The starting design is a 65-residue minibinder that lays a four-stranded sheet against its target, a DprA winged helix domain-containing protein from Breoghania sp. L-A4.

Target: MRPRILTDQRAPRRALERNATSVLAGLADLYAAHPGGITAAVLIAAHGLHLRSASIVLIELVVSRQVAFHATPQGYVTAVWPLDALPPMGADERTLLRLVATEVRAGPVSIDRLATVSAVSRSVTAVLASRLAVKGVLSLVETRSGRTVQITERYRDAR

Starting design: MEKEIEEILKKIFGDYEVAAVFQNGREFVVFVIKDDKLYDVFIIKDPDGNPDLAEYEVEEYDPNQ

Computed backbone of the complex, before any changes:
């Protein structure tokens, strides 16, 4: 079977640049409305773009290092967010992140210290810290005195 | 990935790697890596799922264009 060649399937370069600029300018508000992440469908609905235009805009933003993707193992893009924005997180994770940000001003802080200051069990604190580490927000380091946390470089200045 | 989309991509590229997939209904945009090049593949699936009746267009993605 020979593929059909659809005429003019790509927006003109000038229109692509306008669409990318518009998407980037509204991205923080769009992300706030969609804390699980932004998909091509969300961009189609918000900006009046059809699928090919939306996907090309998103790839341009990734290539220019203005957004990041989360995708399934099969490659389906499920979430897009601006770089340096915090990933989606629950209230308990946000509370822990604020505590870490306060405590790490004097250096890396232990899970035991965080649990003591917050009056939350050590095991719950460790689970929340691990969830934030999987999301790339915290790094966890094993030391002789226990597990410590820091905010990753990616999010150090976004707080 | 749906078998119909995999059959189409294998027919076009043989061996390939998927960089990203975007979907809206029967429409797909697949970014494919082949021989260190990136392609956008726009696919409209057949309503009955027949990969031989799907419509598609392939273009090389060139960020310097």
């Amino acid at each position: 079977m020979r593929p059909r060649i659809l005429t003019d399937q790509r927006a003109p370069r000038r229109a692509l640049e306008r669409n990318a600029t518009s998407v980037l300018a509204g991205l923080a508000d769009l992300y706030a409305a969609h804390p699980g992440g932004i998909t091509a469908a969300v961009l189609i609905a918000a900006h009046g773009l059809h699928l090919r235009s939306a996907s090309i805009v998103l790839i341009e933003l990734v290539v220019s290092r203005q957004v990041a993707f989360h995708a399934t193992p099969q490659g389906y893009v499920t979430a897009v967010w601006p770089l340096d924005a915090l990933p989606p997180m629950g209230a308990d994770e946000r509370t822990l992140l604020r505590l870490v940000a306060t405590e790490v001003r004097a250096g890396p802080v232990s899970i035991d210290r965080l649990a003591t200051v917050s009056a939350v069990s050590r095991s719950v604190t460790a689970v929340l810290a691990s969830r934030l580490a999987v999301k790339g927000v915290l790094s966890l380091v094993e030391t002789r005195s226990g597990r410590t946390v820091q905010i990753t470089e990616r999010y150090r200045d976004a707080r | 990935m749906e078998k119909e989309i995999e059959e189409i991509l294998k027919k076009i590229f043989g061996d390939y790697e998927v960089a990203a997939v975007f979907q809206n209904g029967r429409e797909f945009v697949v970014f494919v890596i082949k021989d260190d090049k990136l392609y956008d593949v726009f696919i409209i699936k057949d309503p009955d799922g027949n990969p031989d009746l799907a419509e598609y267009e392939v273009e090389e993605y060139d960020p310097n264009q």

The binder's Val21 pairs its backbone with Gly75 and Val77 in a target loop, while its Phe22, Val29 and Phe31 cover a helical surface around the target's Ser55 and Ile59. Binding was never measured, so every structure and outcome here is a computed prediction. Each mutant is made from the running best and compared with it.

What happens if Phe31, which rests on the target's Ser55, Ile56 and Ile59, becomes Tyr, while Tyr61, which touches the target's Ile59 and hydrogen-bonds to Glu60, becomes Ser? Predicted binding is about the same, so the starting design stays. Tyr31 keeps Ile59 and hydrogen-bonds to Ser55, whereas Ser61 has no steady contact. A gain may offset a loss, or both substitutions may matter little.

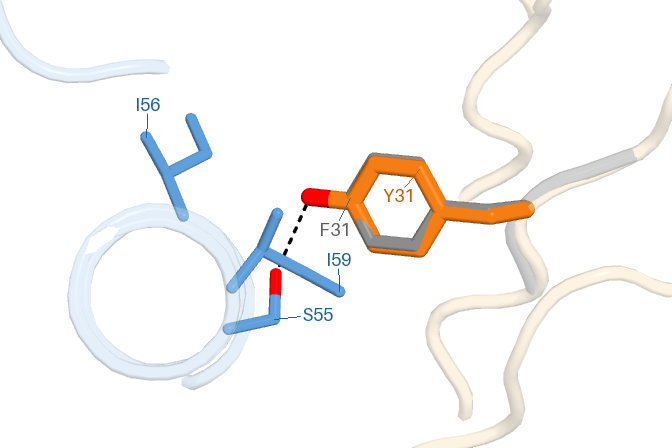
Phe31 to Tyr near Ser55, Ile56 and Ile59, with the old side chain gray, the new one orange and target residues blue. The close-ups each come from a single predicted structure, whose polar contacts are dashed; only those that persist from model to model count as bonds in the text.

How does Phe31 to Thr fare, at that same site over the target's Ser55, Ile56 and Ile59? The mutant is predicted to bind worse, and its placement is uncertain. Threonine suits a strand but is small and partly polar, so it probably cannot cover the isoleucines as a ring does.

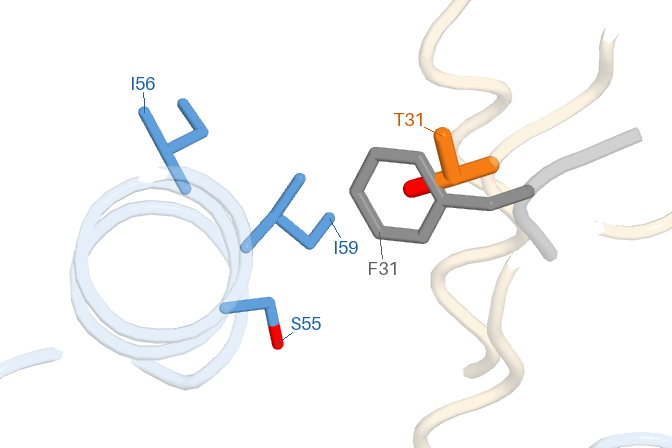
Phe31 to Thr beside the target's Ser55, Ile56 and Ile59.

What about Gln65 to Leu, at the binder's tip, which only grazes the target's Arg13? Binding is predicted to be essentially unchanged, and the substitution is not kept. Leu65 hydrogen-bonds to Arg13 through its backbone, which needs no particular side chain, while a few contacts elsewhere disappear.

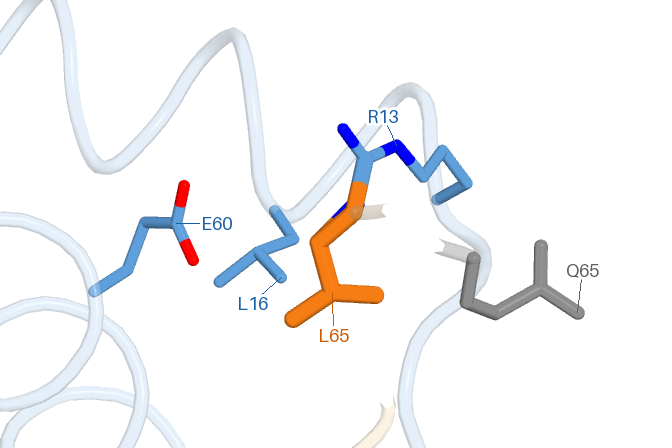
Gln65 to Leu near the target's Arg13, Leu16 and Glu60.

Phe22 reaches the target's Ala40, Ser55, Leu58, Ile59, Phe69 and Val77, whereas the binder's Ala54 just brushes Met1. What follows from Phe22 to Val with Ala54 to Asn? The pair is predicted to improve binding and gives the new running best. Val22 touches only Ser55 and Ile59, Asn54 has no steady partner, and the binder's Gln23 now meets the target's Tyr76. A compact, strand-favoring valine may let the sheet settle better, though neither substitution is tested alone.

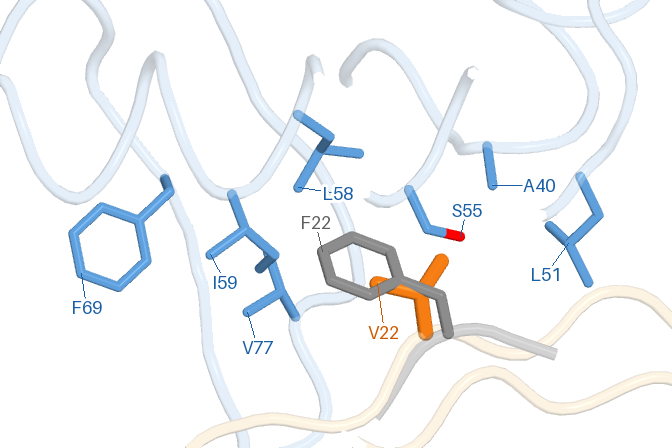
Phe22 to Val among target residues including Ser55, Leu58, Ile59 and Val77.

What if Phe31, still on the target's Ser55, Ile56 and Ile59, becomes Pro, and Glu55, with no steady target contact, becomes Thr? This mutant is predicted to bind far worse, and no reliable complex emerges. Proline is the likelier cause, since it removes both the ring and a backbone hydrogen-bond donor that a sheet uses.

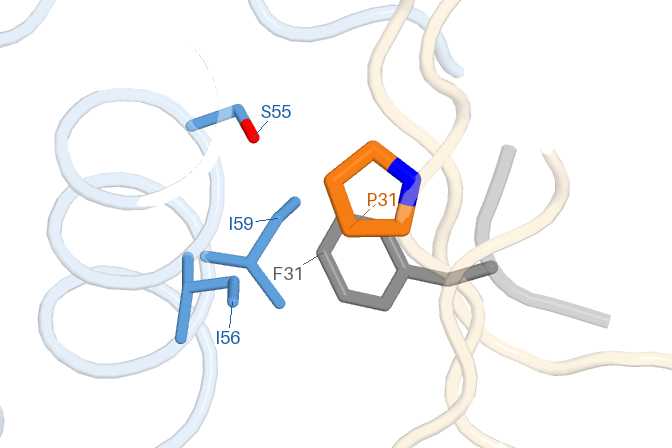
Phe31 to Pro beside the target's Ser55, Ile56 and Ile59.

Leu38, in the third strand, has no steady contact with the target. How does Leu38 to Met fare? It is predicted to impair binding severely, leaving the binder's position uncertain. The contacts do not explain this result.

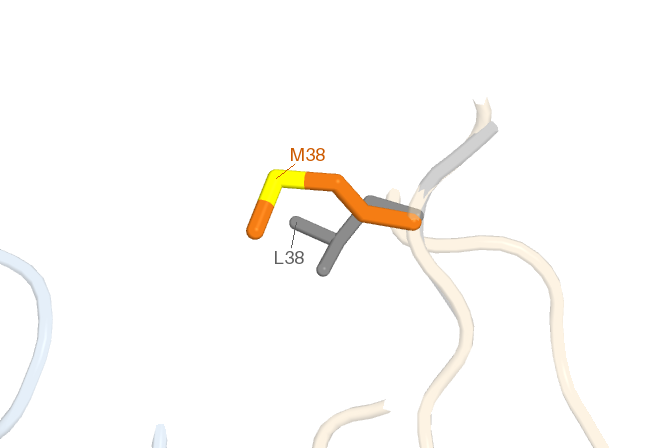
Leu38 to Met, with no target residue close enough to draw.

What comes of Val18 to Leu with Gln65 to Ala, where the old residues barely reach the target's Gln74 and Arg10, respectively? The mutant is predicted to bind much worse, with no dependable placement. Since position 65 earlier accepted leucine, suspicion falls on Leu18, which may disturb the strand that pairs with the target.

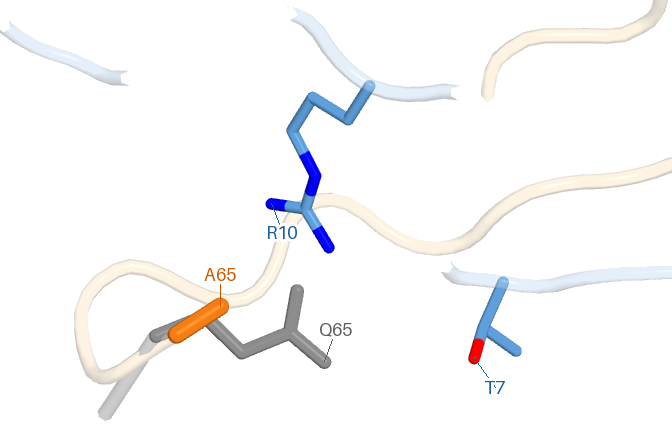
Gln65 to Ala near the target's Thr7 and Arg10.

Asp40 forms a salt bridge with the target's Arg52, and the binder's helical Ile12 has no steady target contact. What do Asp40 to Phe and Ile12 to Val do together? The mutant is predicted to bind better and becomes the running best. Phe40 lies against the target's Ile56 and Ile59, the binder's Phe42 gains Ile56, and Val12 still has no partner. Burying nonpolar surface plausibly outweighs the lost salt bridge, although Val12 could contribute indirectly.

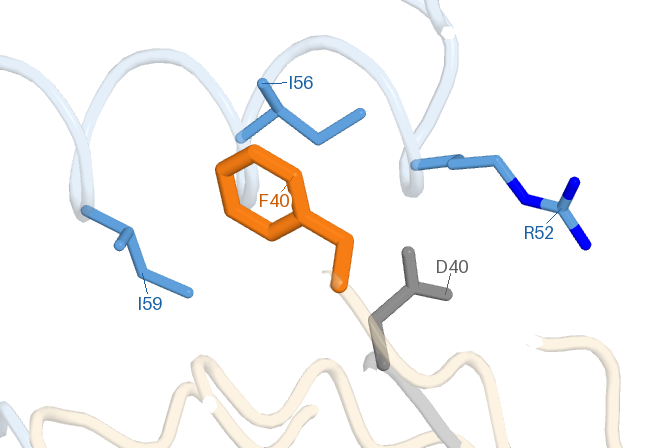
Asp40 to Phe beside the target's Arg52, Ile56 and Ile59.

What is the effect of Gly25 to Glu, in a loop with no steady target contact? Predicted binding is far worse, and the arrangement becomes unreliable. Glycine can adopt backbone angles that other residues resist, and the turn between the first two strands may need them.

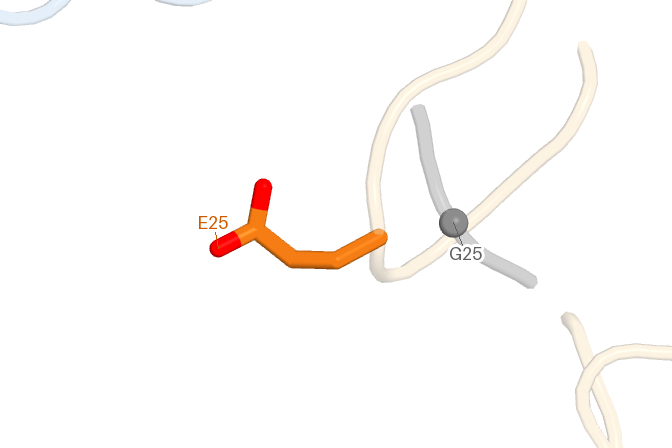
Gly25 to Glu, with no target residue close enough to draw.

Ala20 now rests on the target's Ile59, and the backbone of Gln65 hydrogen-bonds to its Arg13. How do Ala20 to Ser and Gln65 to Asn fare? Together they are predicted to impair binding greatly, with no trustworthy placement. Asparagine could offer the same backbone bond, so a hydroxyl against nonpolar Ile59 seems the likelier cost.

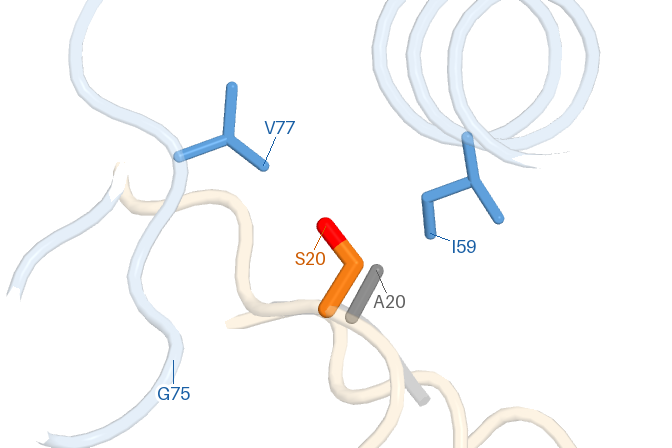
Ala20 to Ser near the target's Ile59, Gly75 and Val77.

Glu27 leans on the target's Leu51, while Tyr61 touches the target's Leu16 and hydrogen-bonds to Glu60. What results from Glu27 to Gly with Tyr61 to Phe? The mutant is predicted to bind far worse and cannot be placed with confidence. Glycine may loosen the second strand, and phenylalanine lacks the bonding hydroxyl, though an earlier mutant lost that bond without net harm.

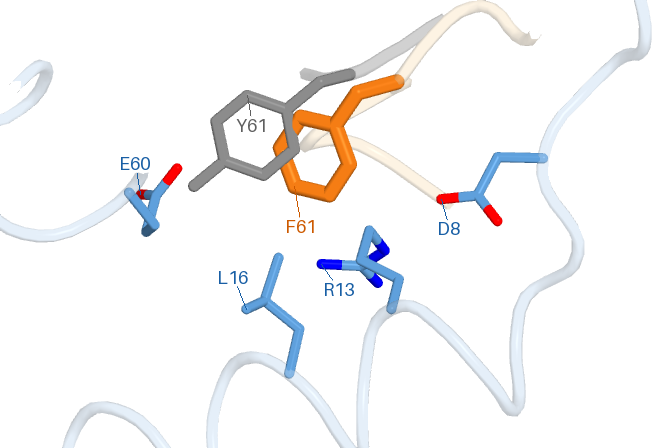
Tyr61 to Phe near the target's Arg13, Leu16 and Glu60.

What if Glu27 to Gly, beside the target's Leu51, comes instead with Phe28 to Leu, replacing a ring that sits on the target's Tyr76? Again the mutant is predicted to bind far worse, with an uncertain position. The shared glycine is a suspect, but losing the aromatic pairing could also be costly.

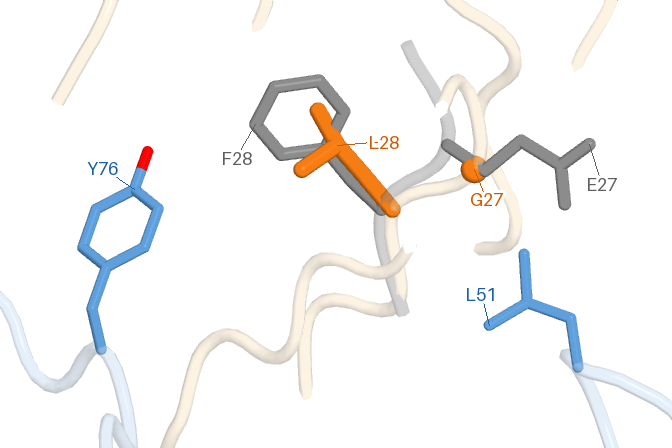
Glu27 to Gly and Phe28 to Leu near the target's Leu51 and Tyr76.

Ala20 touches the target's Ile59, and Phe31 now spans Ile59 and Val63. What happens with Ala20 to Arg and Phe31 to Leu? A large loss of binding is predicted, and no convincing complex forms. Arginine puts bulk and charge in a tight nonpolar spot, and leucine covers less than a ring, so either could be responsible.

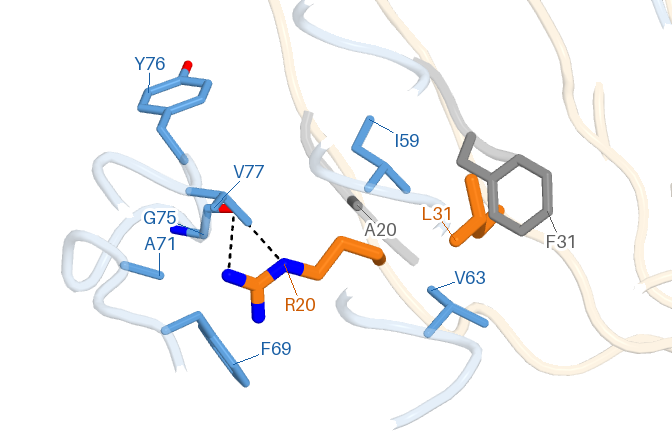
Ala20 to Arg and Phe31 to Leu among target residues including Ile59, Val63 and Val77.

How does Phe42 to Arg fare, where the ring lies against the target's Arg52 and Ile56? This single substitution is predicted to impair binding sharply, leaving no reliable placement. It probably both uncovers Ile56 and sets one positive charge against another.

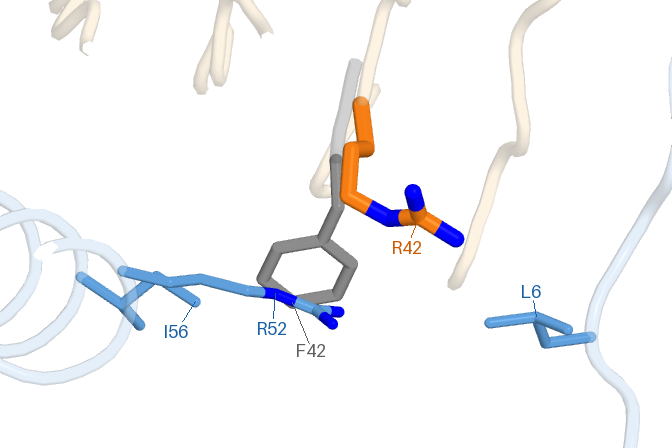
Phe42 to Arg near the target's Leu6, Arg52 and Ile56.

Leu38 still lacks a steady target contact. What does Leu38 to Met do in the design that carries Val12 and Phe40? This time it is predicted to improve binding, and the mutant becomes the running best. Met38 has no steady partner either, and the binder's Glu27 loses its hold on the target's Leu51. The contacts do not explain the reversal, which may reflect the changed background or variability in the prediction.

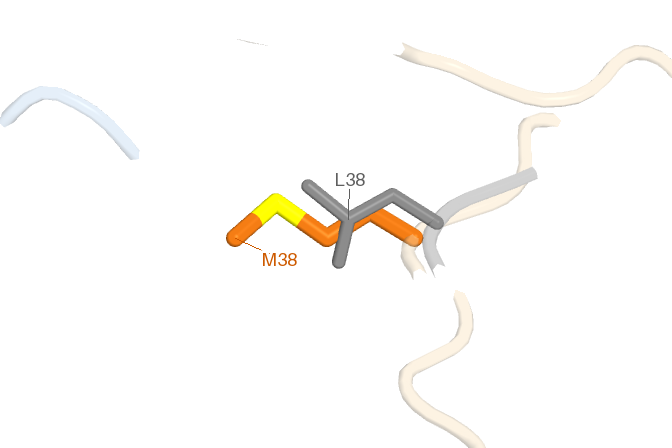
Leu38 to Met, with no target residue near enough to show.

Val22 sits on the target's Ser55, Leu58 and Ile59, while Glu27 hardly reaches its Leu51. What follows from Val22 to Lys with Glu27 to Ile? The mutant is predicted to bind much worse, with its position unresolved. Burying lysine's charge against Leu58 and Ile59 is the likely problem, though Ile27 may share the blame.

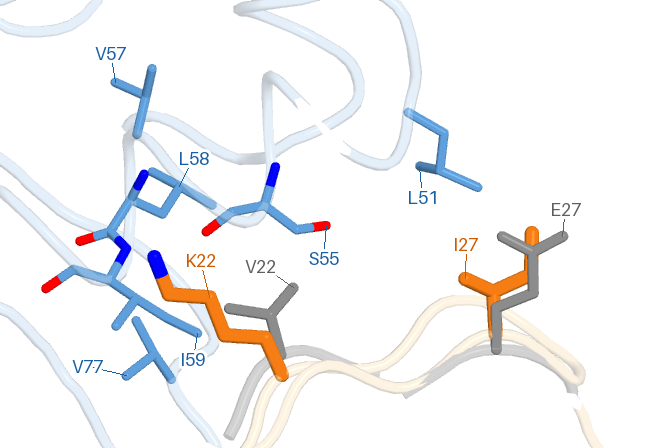
Val22 to Lys and Glu27 to Ile near the target's Leu51, Ser55, Leu58 and Ile59.

The best design overall carries Ile12 to Val, Phe22 to Val, Leu38 to Met, Asp40 to Phe and Ala54 to Asn. It is predicted to bind far better than the start, with a confidently modelled interface.

Final design: MEKEIEEILKKVFGDYEVAAVVQNGREFVVFVIKDDKMYFVFIIKDPDGNPDLNEYEVEEYDPNQ

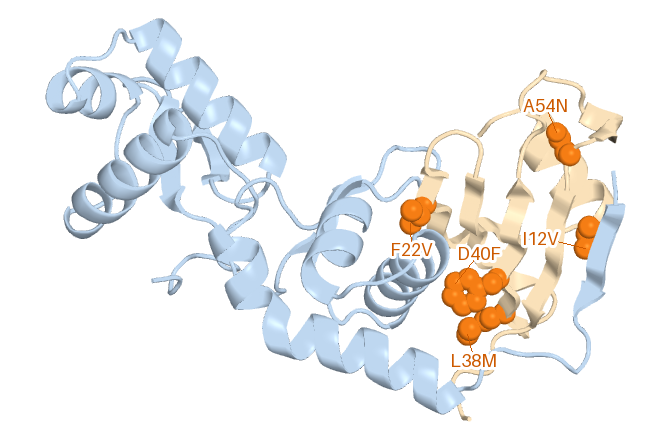
The final complex, with the target pale blue, the binder pale orange and side chains that differ from the start as orange spheres.

For this target, the predictions favor a sheet whose edge pairs, at Val21, with the target's Gly75 and Val77, and whose face covers the target's Ile56, Ile59 and Val63. On the binder, that means small nonpolar residues at 20 and 22, valine at 29, and aromatic rings at 31, 40 and 42. Around this core, the binder's Gln23 and Phe28 meet the target's Tyr76, Asn24 hydrogen-bonds to Ser55, and Glu57 pairs with Arg52. The predictions disfavor replacing Gly25 with glutamate, shrinking residue 31, or placing a positive charge at 42. On the weaker evidence of paired substitutions, they also disfavor polar or charged side chains at 20 and 22, and proline or glycine in the second strand.